The surface this antibody covers is a patchwork of strands, loops and short helices, with hydrophobic and acidic side chains among them. It belongs to a Bacillaceae protein containing a transcription elongation factor GreA/GreB C-terminal domain.

Here is the target: MSHKVYHPLGESLIRQLAFIDKNCTEFISSYFSSDTREYLNFFYKYTHEVQKYLLSFSALSEDISVVPKIFIESQVSLMYLDNKQTEQFTICFPDQSDPDKGNISFLSPVGSQLLLRSAGEKLVLTTPGGSTEVFIKEIKFKSNW

And here is the starting antibody Fv: VH: QVQLQESGPGLVKPSETLSLTCTVSGFSHRFSSYHWVRQAPGKGLEWLGVIDGRGRTKYNTPFTSRLTISVDTSKNQFSLKLSSVTAADTAVYYCARGFDNILQHWGQGTLVTVSS VL: EIVLTQSPDFQSVTPKEKVTITCRASQSVSSNLHWYQQKPDQSPKLLIKHASDLQSGIPSRFSGSGSGTDFTLTINSLEAEDAATYYCQQTKSYPFTFGQGTKLEIK

Co-folded model of the target and the binder:
């Protein structure tokens, strides 16, 4: 009975927790059955960070488009340090993936490396195609598909 | 919608250079990758190489001395050159585009025959 | 170089049956294993990415499983239109490689 207001970001985060909890065994058997404990620890960390943010959430005092960290359904502006060009990507669930429109699954190499990162952070994205250094300019929430 | 179309000669003489161009339409981003794959008649798929959004290339081992993949971003094209061809290079050649090297989009393929 | 070995090379199947195709990698590819379908005289088409992620627009009768070295493509209740050759591909390390293919025929 706290400050509960229908807030698209809060509803998305709650759905994400439910989705991960419901599908955890399938994720493990499909992606991590090679006994890679790193992925188990990552999903634990992700849900923990989401829960922390929900507990601190104040729906009435927040701009719903601004998020502190990259969560699933975040729209992210990346600047490439080698040429200073900027592109936007939306991190999404696998069934919403459309890389040609910039919608990339949180399970993909690019998507998974961006989760929980913050604006202002530099990082090296490593994919089978090589490495690219990026700067995270802006993180916004996008709930509609 | 992403579309790919191969173009180039269908007949190449032995010892010459096979040259193909793939024209790509539709949205592109940094993590797009552009591949060439071939299929000899009645055989399986053989990955030839890739060029990424930064212009870096990787080639399959047997082709490292003969294969060049290049991109012309102003024309939305990427190209394959395979030198010193033999009859063993007769195949259908596909261009493909992927995100993170997963090939979502393929051209229709073009048959290249190496014959004198 | 990572070699992918598919099984079987060929299978003749009846509509509505469950079909299972396997792909074994010579070393671990984690989940960097993808499945393609190639119908006669057509380009390959992506079915499954990252071992188990169904590509958009692909019927739900297709599913993938596995990680590491052992992978399976399953077609639940085969349709006549599924007659094709199926390829696995790894993208864990260069050079990227395809399996030799599995041809499915109806009847």
């Amino acid at each position: 009975m706290s400050h509960k207001v229908y807030h698209p970001l809060g509803e998305s985060l709650i759905r994400q927790l439910a989705f991960i909890d419901k599908n955890c065994t399938e994720f493990i058997s499909s992606y991590f059955s090679s006994d890679t404990r790193e992925y188990l620890n990552f999903f634990y960390k992700y849900t923990h960070e989401v829960q922390k943010y929900l507990l601190s959430f104040s729906a009435l005092s927040e701009d719903i488009s601004v998020v502190p960290k990259i969560f699933i359904e975040s729209q992210v502006s990346l600047m490439y340090l080698d040429n200073k060009q900027t592109e936007q990507f939306t991190i999404c669930f696998p069934d919403q993936s459309d890389p040609d429109k910039g919608n990339i699954s949180f399970l993909s190499p690019v998507g998974s490396q961006l989760l929980l990162r913050s604006a202002g952070e530099k990082l090296v994205l490593t994919t089978p195609g090589g490495s690219t250094e990026v700067f995270i300019k802006e993180i916004k929430f996008k709930s509609n598909w | 919608q992403v579309q790919l179309q191969e173009s180039g000669p269908g007949l190449v003489k032995p010892s010459e250079t096979l040259s193909l161009t793939c024209t790509v339409s539709g949205f592109s981003h940094r993590f797009s990758s552009y591949h060439w794959v071939r299929q000899a008649p009645g055989k399986g798929l053989e990955w030839l190489g890739v060029i990424d959004g930064r212009g870096r290339t990787k080639y399959n081992t047997p082709f490292t001395s003969r294969l060049t993949i290049s991109v012309d971003t102003s024309k939305n094209q990427f190209s394959l050159k395979l030198s010193s061809v033999t009859a063993a290079d007769t195949a259908v050649y596909y261009c493909a585009r992927g995100f993170d090297n997963i090939l979502q989009h393929w051209g229709q393929g073009t048959l290249v025959t190496v014959s004198s | 170089e990572i070699v992918l070995t598919q099984s079987p090379d060929f299978q003749s199947v009846t509509p509505k049956e469950k079909v299972t195709i396997t792909c074994r990698a010579s070393q671990s590819v984690s989940s960097n294993l993808h499945w393609y379908q190639q119908k006669p005289d057509q380009s390959p088409k992506l079915l499954i990415k990252h071992a188990s992620d169904l590509q958009s627009g692909i019927p739900s009768r297709f599913s993938g499983s596995g990680s590491g070295t052992d992978f399976t493509l399953t077609i639940n209740s085969l349709e006549a239109e599924d007659a094709a050759t199926y390829y696995c591909q790894q993208t864990k390390s260069y050079p990227f490689t395809f399996g030799q293919g599995t041809k499915l025929e109806i009847k």

Numbering runs sequentially along each chain. Every structure and outcome we discuss is a computer prediction, with nothing measured at the bench.

Step one combines heavy-chain Arg30 to Ser, heavy-chain Asp52 to Tyr and light-chain Asp53 to Thr. On the target, the arginine touches Tyr80, pairs with Asp82, and hydrogen-bonds to Asn83 and, through its backbone, Glu87. The heavy-chain aspartate grazes target Gly129, and the light-chain one rests on Pro94.

Predicted affinity increases, and we keep all three. The serine retains only the Tyr80 and Glu87 contacts, the tyrosine lies against target Pro128 and Gly129, and the threonine hydrogen-bonds to target Tyr31. A flat ring plausibly suits a proline-glycine loop, but the antibody also shifts, and no single substitution can take the credit.

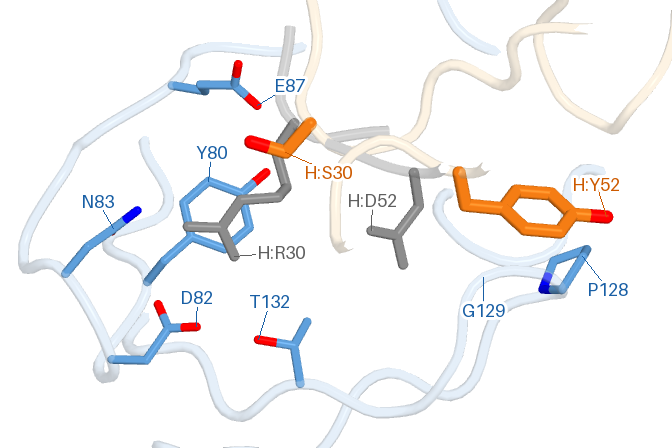
Heavy-chain Arg30 to Ser and Asp52 to Tyr, old side chains gray and new orange, with target Tyr80, Asp82, Glu87, Pro128 and Gly129 in blue. Each close-up shows one of several predicted models, with close polar atoms joined by dashes; the description keeps to bonds found in a majority of the models.

Step two changes light-chain Ser30, which sits against target Ser33, to Arg. This is predicted to be harmless, but no improvement, so the serine stays. The arginine hydrogen-bonds to target Ser34, while heavy-chain His29 loses a bond to the backbone of target Gly102, perhaps an even trade.

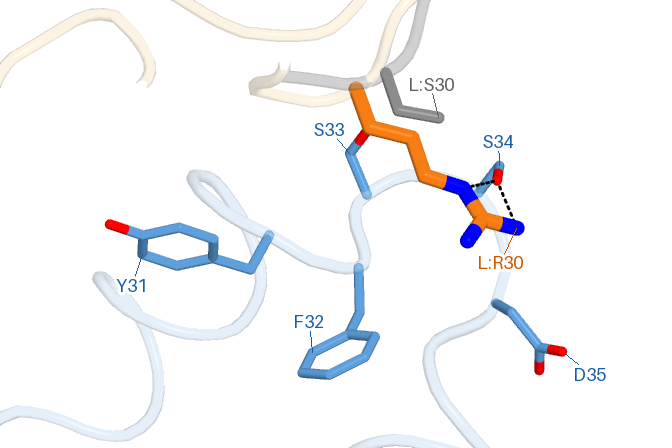
Light-chain Ser30 to Arg, beside target Ser33 and Ser34.

In step three, we take heavy-chain Asn101, just brushing target Pro128, to Phe. Predicted affinity decreases sharply. The ring does settle against the proline, but heavy-chain Arg56 loses its hydrogen bond to that proline's backbone. So much bulk may crowd the loop.

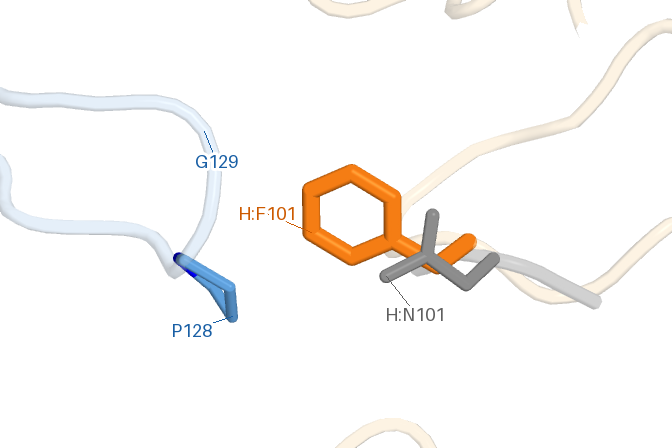
Heavy-chain Asn101 to Phe, with target Pro128 and Gly129.

Step four is light-chain Ser31 to Gln. The serine nestles against target Ser30 and Tyr31, hydrogen-bonding to their backbone. Predicted affinity is essentially unchanged, and we keep the serine. Glutamine merely skims target Ser29 and Ser30, suggesting that the lost bonds contribute little.

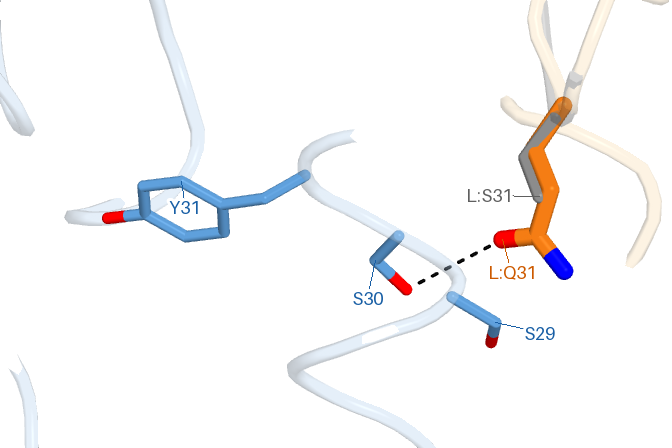
Light-chain Ser31 to Gln, near target Ser29, Ser30 and Tyr31.

For step five, we change heavy-chain His29 to Ser. The histidine leans on target Phe89 and hydrogen-bonds to the backbone of Pro99 and Gly102. The substitution is predicted to be helpful and joins the best design so far. Serine bonds to target Glu87 instead, and a small polar group may fit more comfortably beside that strand.

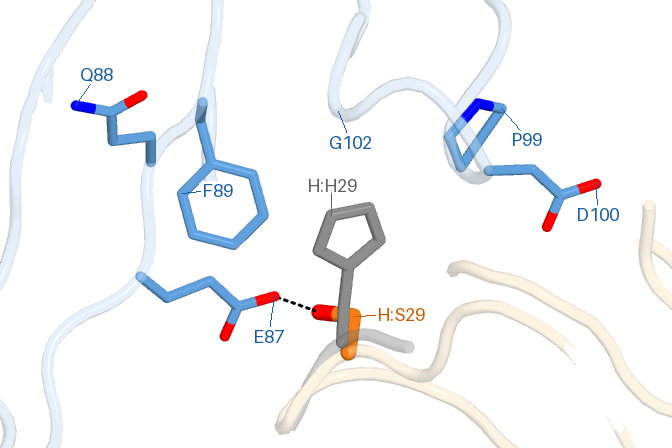
Heavy-chain His29 to Ser, among target Glu87, Phe89, Pro99 and Gly102.

Step six makes three heavy-chain substitutions: Phe31 to Glu, Tyr52 to Gln and Gln104 to Val. The phenylalanine sits among target Tyr80, Phe89, Val110, Leu125, Thr127 and Thr132. The tyrosine covers target Pro128 and Gly129, and the glutamine hardly reaches Pro99.

We see a large decrease in predicted affinity, and the antibody can no longer be placed reliably. Putting a charge into a largely hydrophobic pocket is a likely cause, though the three effects cannot be separated.

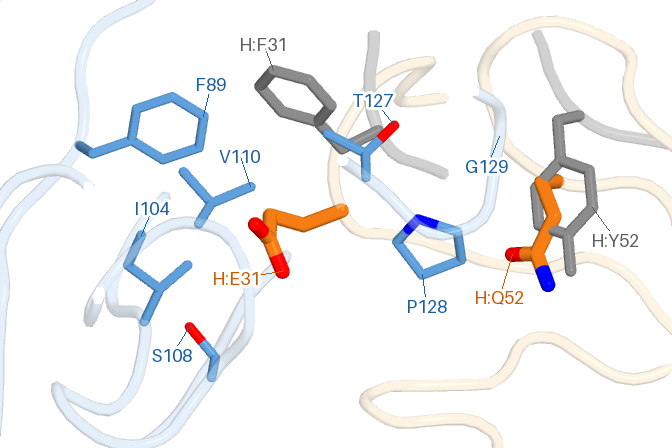
Heavy-chain Phe31 to Glu and Tyr52 to Gln, with target Phe89, Val110, Pro128 and Gly129.

Step seven turns heavy-chain His105, which touches and hydrogen-bonds to target Asp100, to Glu. This is predicted to be very harmful. The glutamate finds no lasting partner, and the antibody sits differently on the target. Repulsion between two carboxylates is the natural inference.

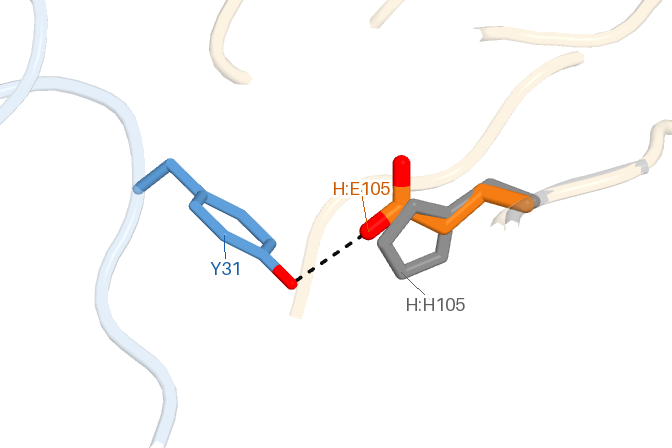
Heavy-chain His105 to Glu, with the old binder overlaid on the new pose and target Tyr31 drawn.

Step eight is light-chain Phe96 to Tyr, at a position with no consistent target contact in the best design so far. Predicted affinity holds level, so the phenylalanine remains. Tyrosine only grazes target Pro128, and its added hydroxyl seems to have little to do.

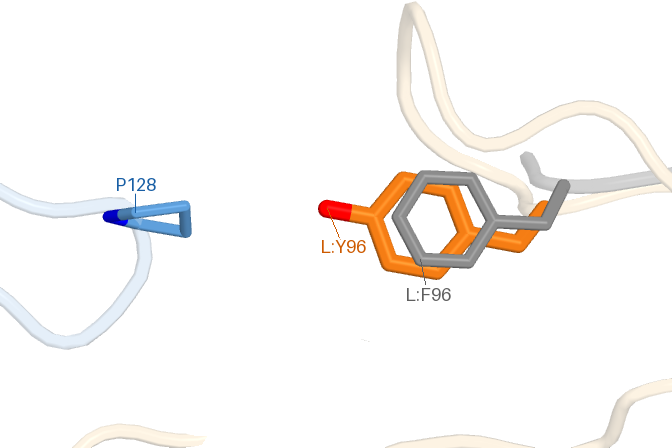
Light-chain Phe96 to Tyr, near target Pro128.

With step nine, we return to the residue brushing target Pro128 and change heavy-chain Asn101 to Thr. Predicted affinity increases, and we carry the threonine forward. It fits against the proline, while heavy-chain Phe99 gains contact with target Phe89. Its methyl group probably offers the proline a nonpolar surface without the bulk of the phenylalanine we saw here earlier.

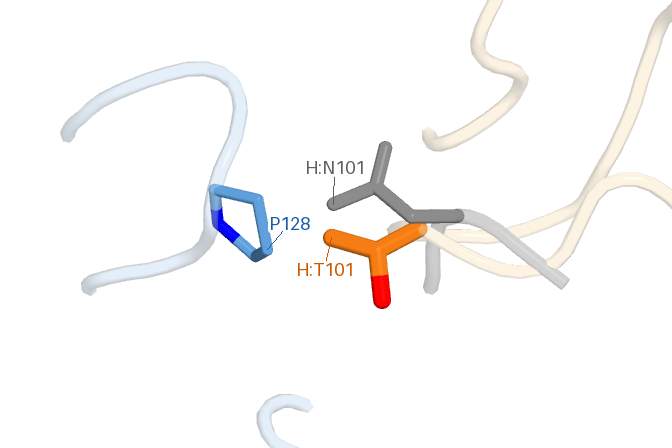
Heavy-chain Asn101 to Thr, beside target Pro128.

Step ten takes heavy-chain Ser29, hydrogen-bonded to target Glu87, to Arg. Here predicted affinity decreases. Arginine forms a salt bridge with Glu87 and bonds to the backbone of target Gln88, but contacts elsewhere rearrange. Although some are gained, heavy-chain Phe27 leaves target Asp100, and heavy-chain Phe99 trades target Phe89 for Val110. As with histidine, a larger side chain may fit less well here.

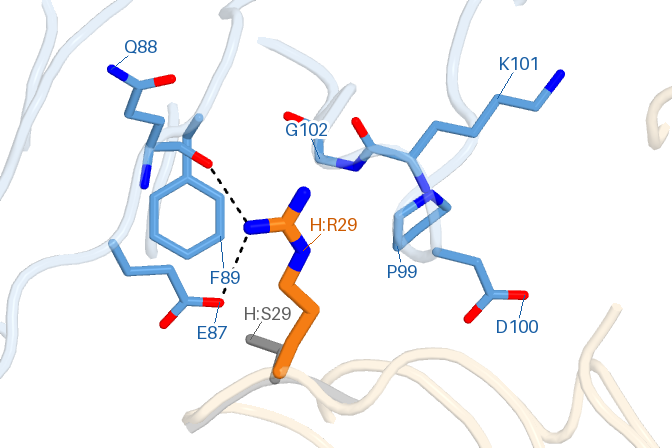
Heavy-chain Ser29 to Arg, with target Glu87, Gln88 and Phe89.

Step eleven combines heavy-chain Ser29 to Glu, heavy-chain Phe99 to Ile and light-chain Ser30 to His. On the target, the first residue bonds to Glu87, the second contacts Phe89, Pro99 and Ile104, and the third skims Ser33. Together they are predicted to be very harmful, leaving no dependable arrangement to inspect. An acid facing Glu87 and the loss of an aromatic ring could both contribute.

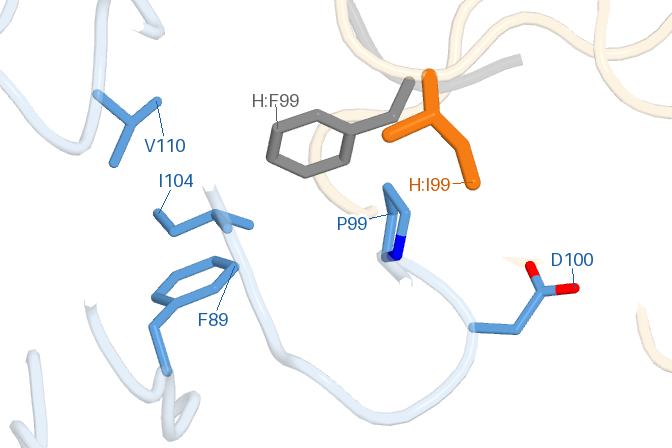
Heavy-chain Phe99 to Ile, overlaid on the earlier design's pose, with target Phe89, Pro99 and Ile104.

In step twelve, the heavy-chain substitutions are Ser30 to Arg, Tyr52 to Ser and Phe99 to Leu. The serine meets target Tyr80 and Glu87, the tyrosine Pro128 and Gly129, and the phenylalanine Phe89, Pro99 and Ile104. Predicted affinity decreases steeply, and the new contacts are too uncertain to describe. Removing two rings may cost too much packing, but neither loss is tested alone.

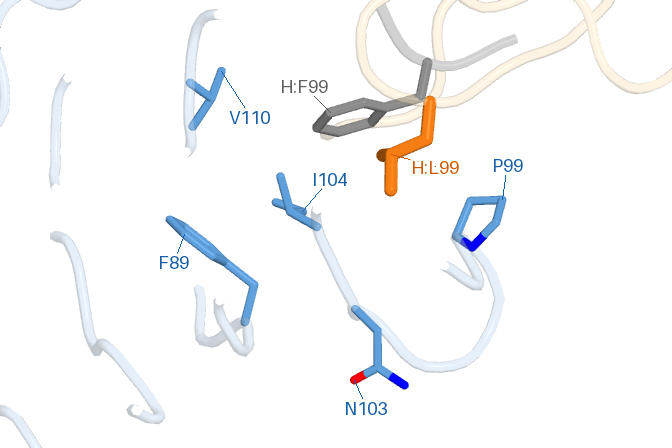
Heavy-chain Phe99 to Leu, among target Phe89, Pro99, Ile104 and Val110.

Step thirteen changes heavy-chain Asp100, which lies against target Pro109 and Pro128, to Val. The substitution is predicted to be harmful. Valine keeps Pro128 but loses Pro109, while heavy-chain Phe99 picks up target Val110 and light-chain Thr53 picks up target Pro94. The aspartate's shape or polarity may matter, though the contacts do not settle why.

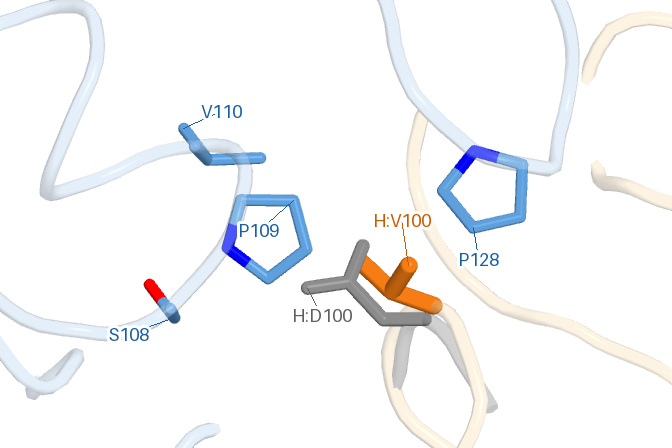
Heavy-chain Asp100 to Val, with target Pro109, Val110 and Pro128.

Step fourteen alters three heavy-chain neighbors: Ser29 to Asn, Ser30 to Pro and Phe31 to Ala. Both serines bond to target Glu87, the second through its backbone, and the phenylalanine fills the pocket by target Tyr80, Phe89 and Val110. Predicted affinity decreases greatly, and no trustworthy placement emerges. Alanine probably leaves a cavity, and proline, lacking an amide hydrogen, may disrupt the backbone bond, but we cannot divide the blame.

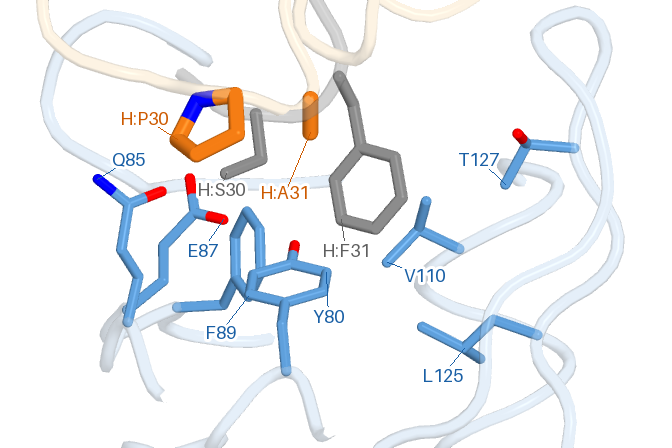
Heavy-chain Phe31 to Ala and Ser30 to Pro, near target Tyr80, Glu87, Phe89 and Val110.

The best design overall is therefore the one from step nine, carrying heavy-chain Ser29, Ser30, Tyr52 and Thr101 with light-chain Thr53. Its predicted affinity is far above that of the start, and its interface is modelled with moderate confidence.

Here is its sequence: VH: QVQLQESGPGLVKPSETLSLTCTVSGFSSSFSSYHWVRQAPGKGLEWLGVIYGRGRTKYNTPFTSRLTISVDTSKNQFSLKLSSVTAADTAVYYCARGFDTILQHWGQGTLVTVSS VL: EIVLTQSPDFQSVTPKEKVTITCRASQSVSSNLHWYQQKPDQSPKLLIKHASTLQSGIPSRFSGSGSGTDFTLTINSLEAEDAATYYCQQTKSYPFTFGQGTKLEIK

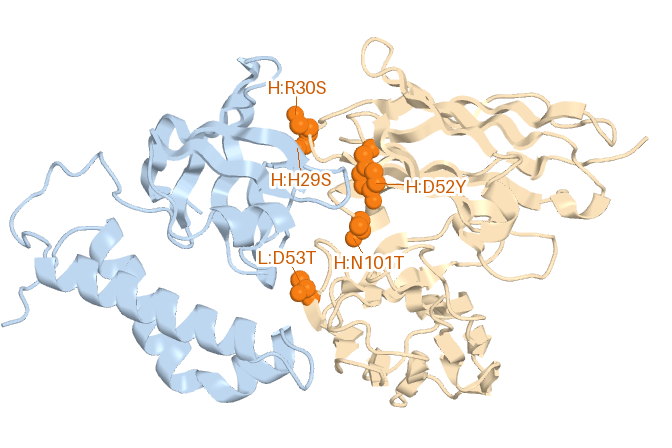
The whole final complex, target pale blue and binder pale orange, with side chains that differ from the start as orange spheres.

So what does this target want? The predictions favor an interface carried mainly by the heavy chain, with aromatic rings on its nonpolar patches: Phe31 among target Tyr80, Phe89 and Val110, Phe99 against target Phe89, Pro99 and Ile104, and Tyr52 over target Pro128 and Gly129. The evidence for each ring comes from combined substitutions.

Around those rings, they favor a small hydrogen-bonding residue at heavy-chain 29, facing target Glu87, and a compact threonine at heavy-chain 101, facing target Pro128. They also favor keeping heavy-chain Asp100 by target Pro109 and heavy-chain His105 by target Asp100. The single substitutions at light-chain 30, 31 and 96 make little difference. What they advise against is stripping away the heavy-chain rings, adding bulk at heavy-chain 29 or 101, and setting an acid opposite the target's Asp100.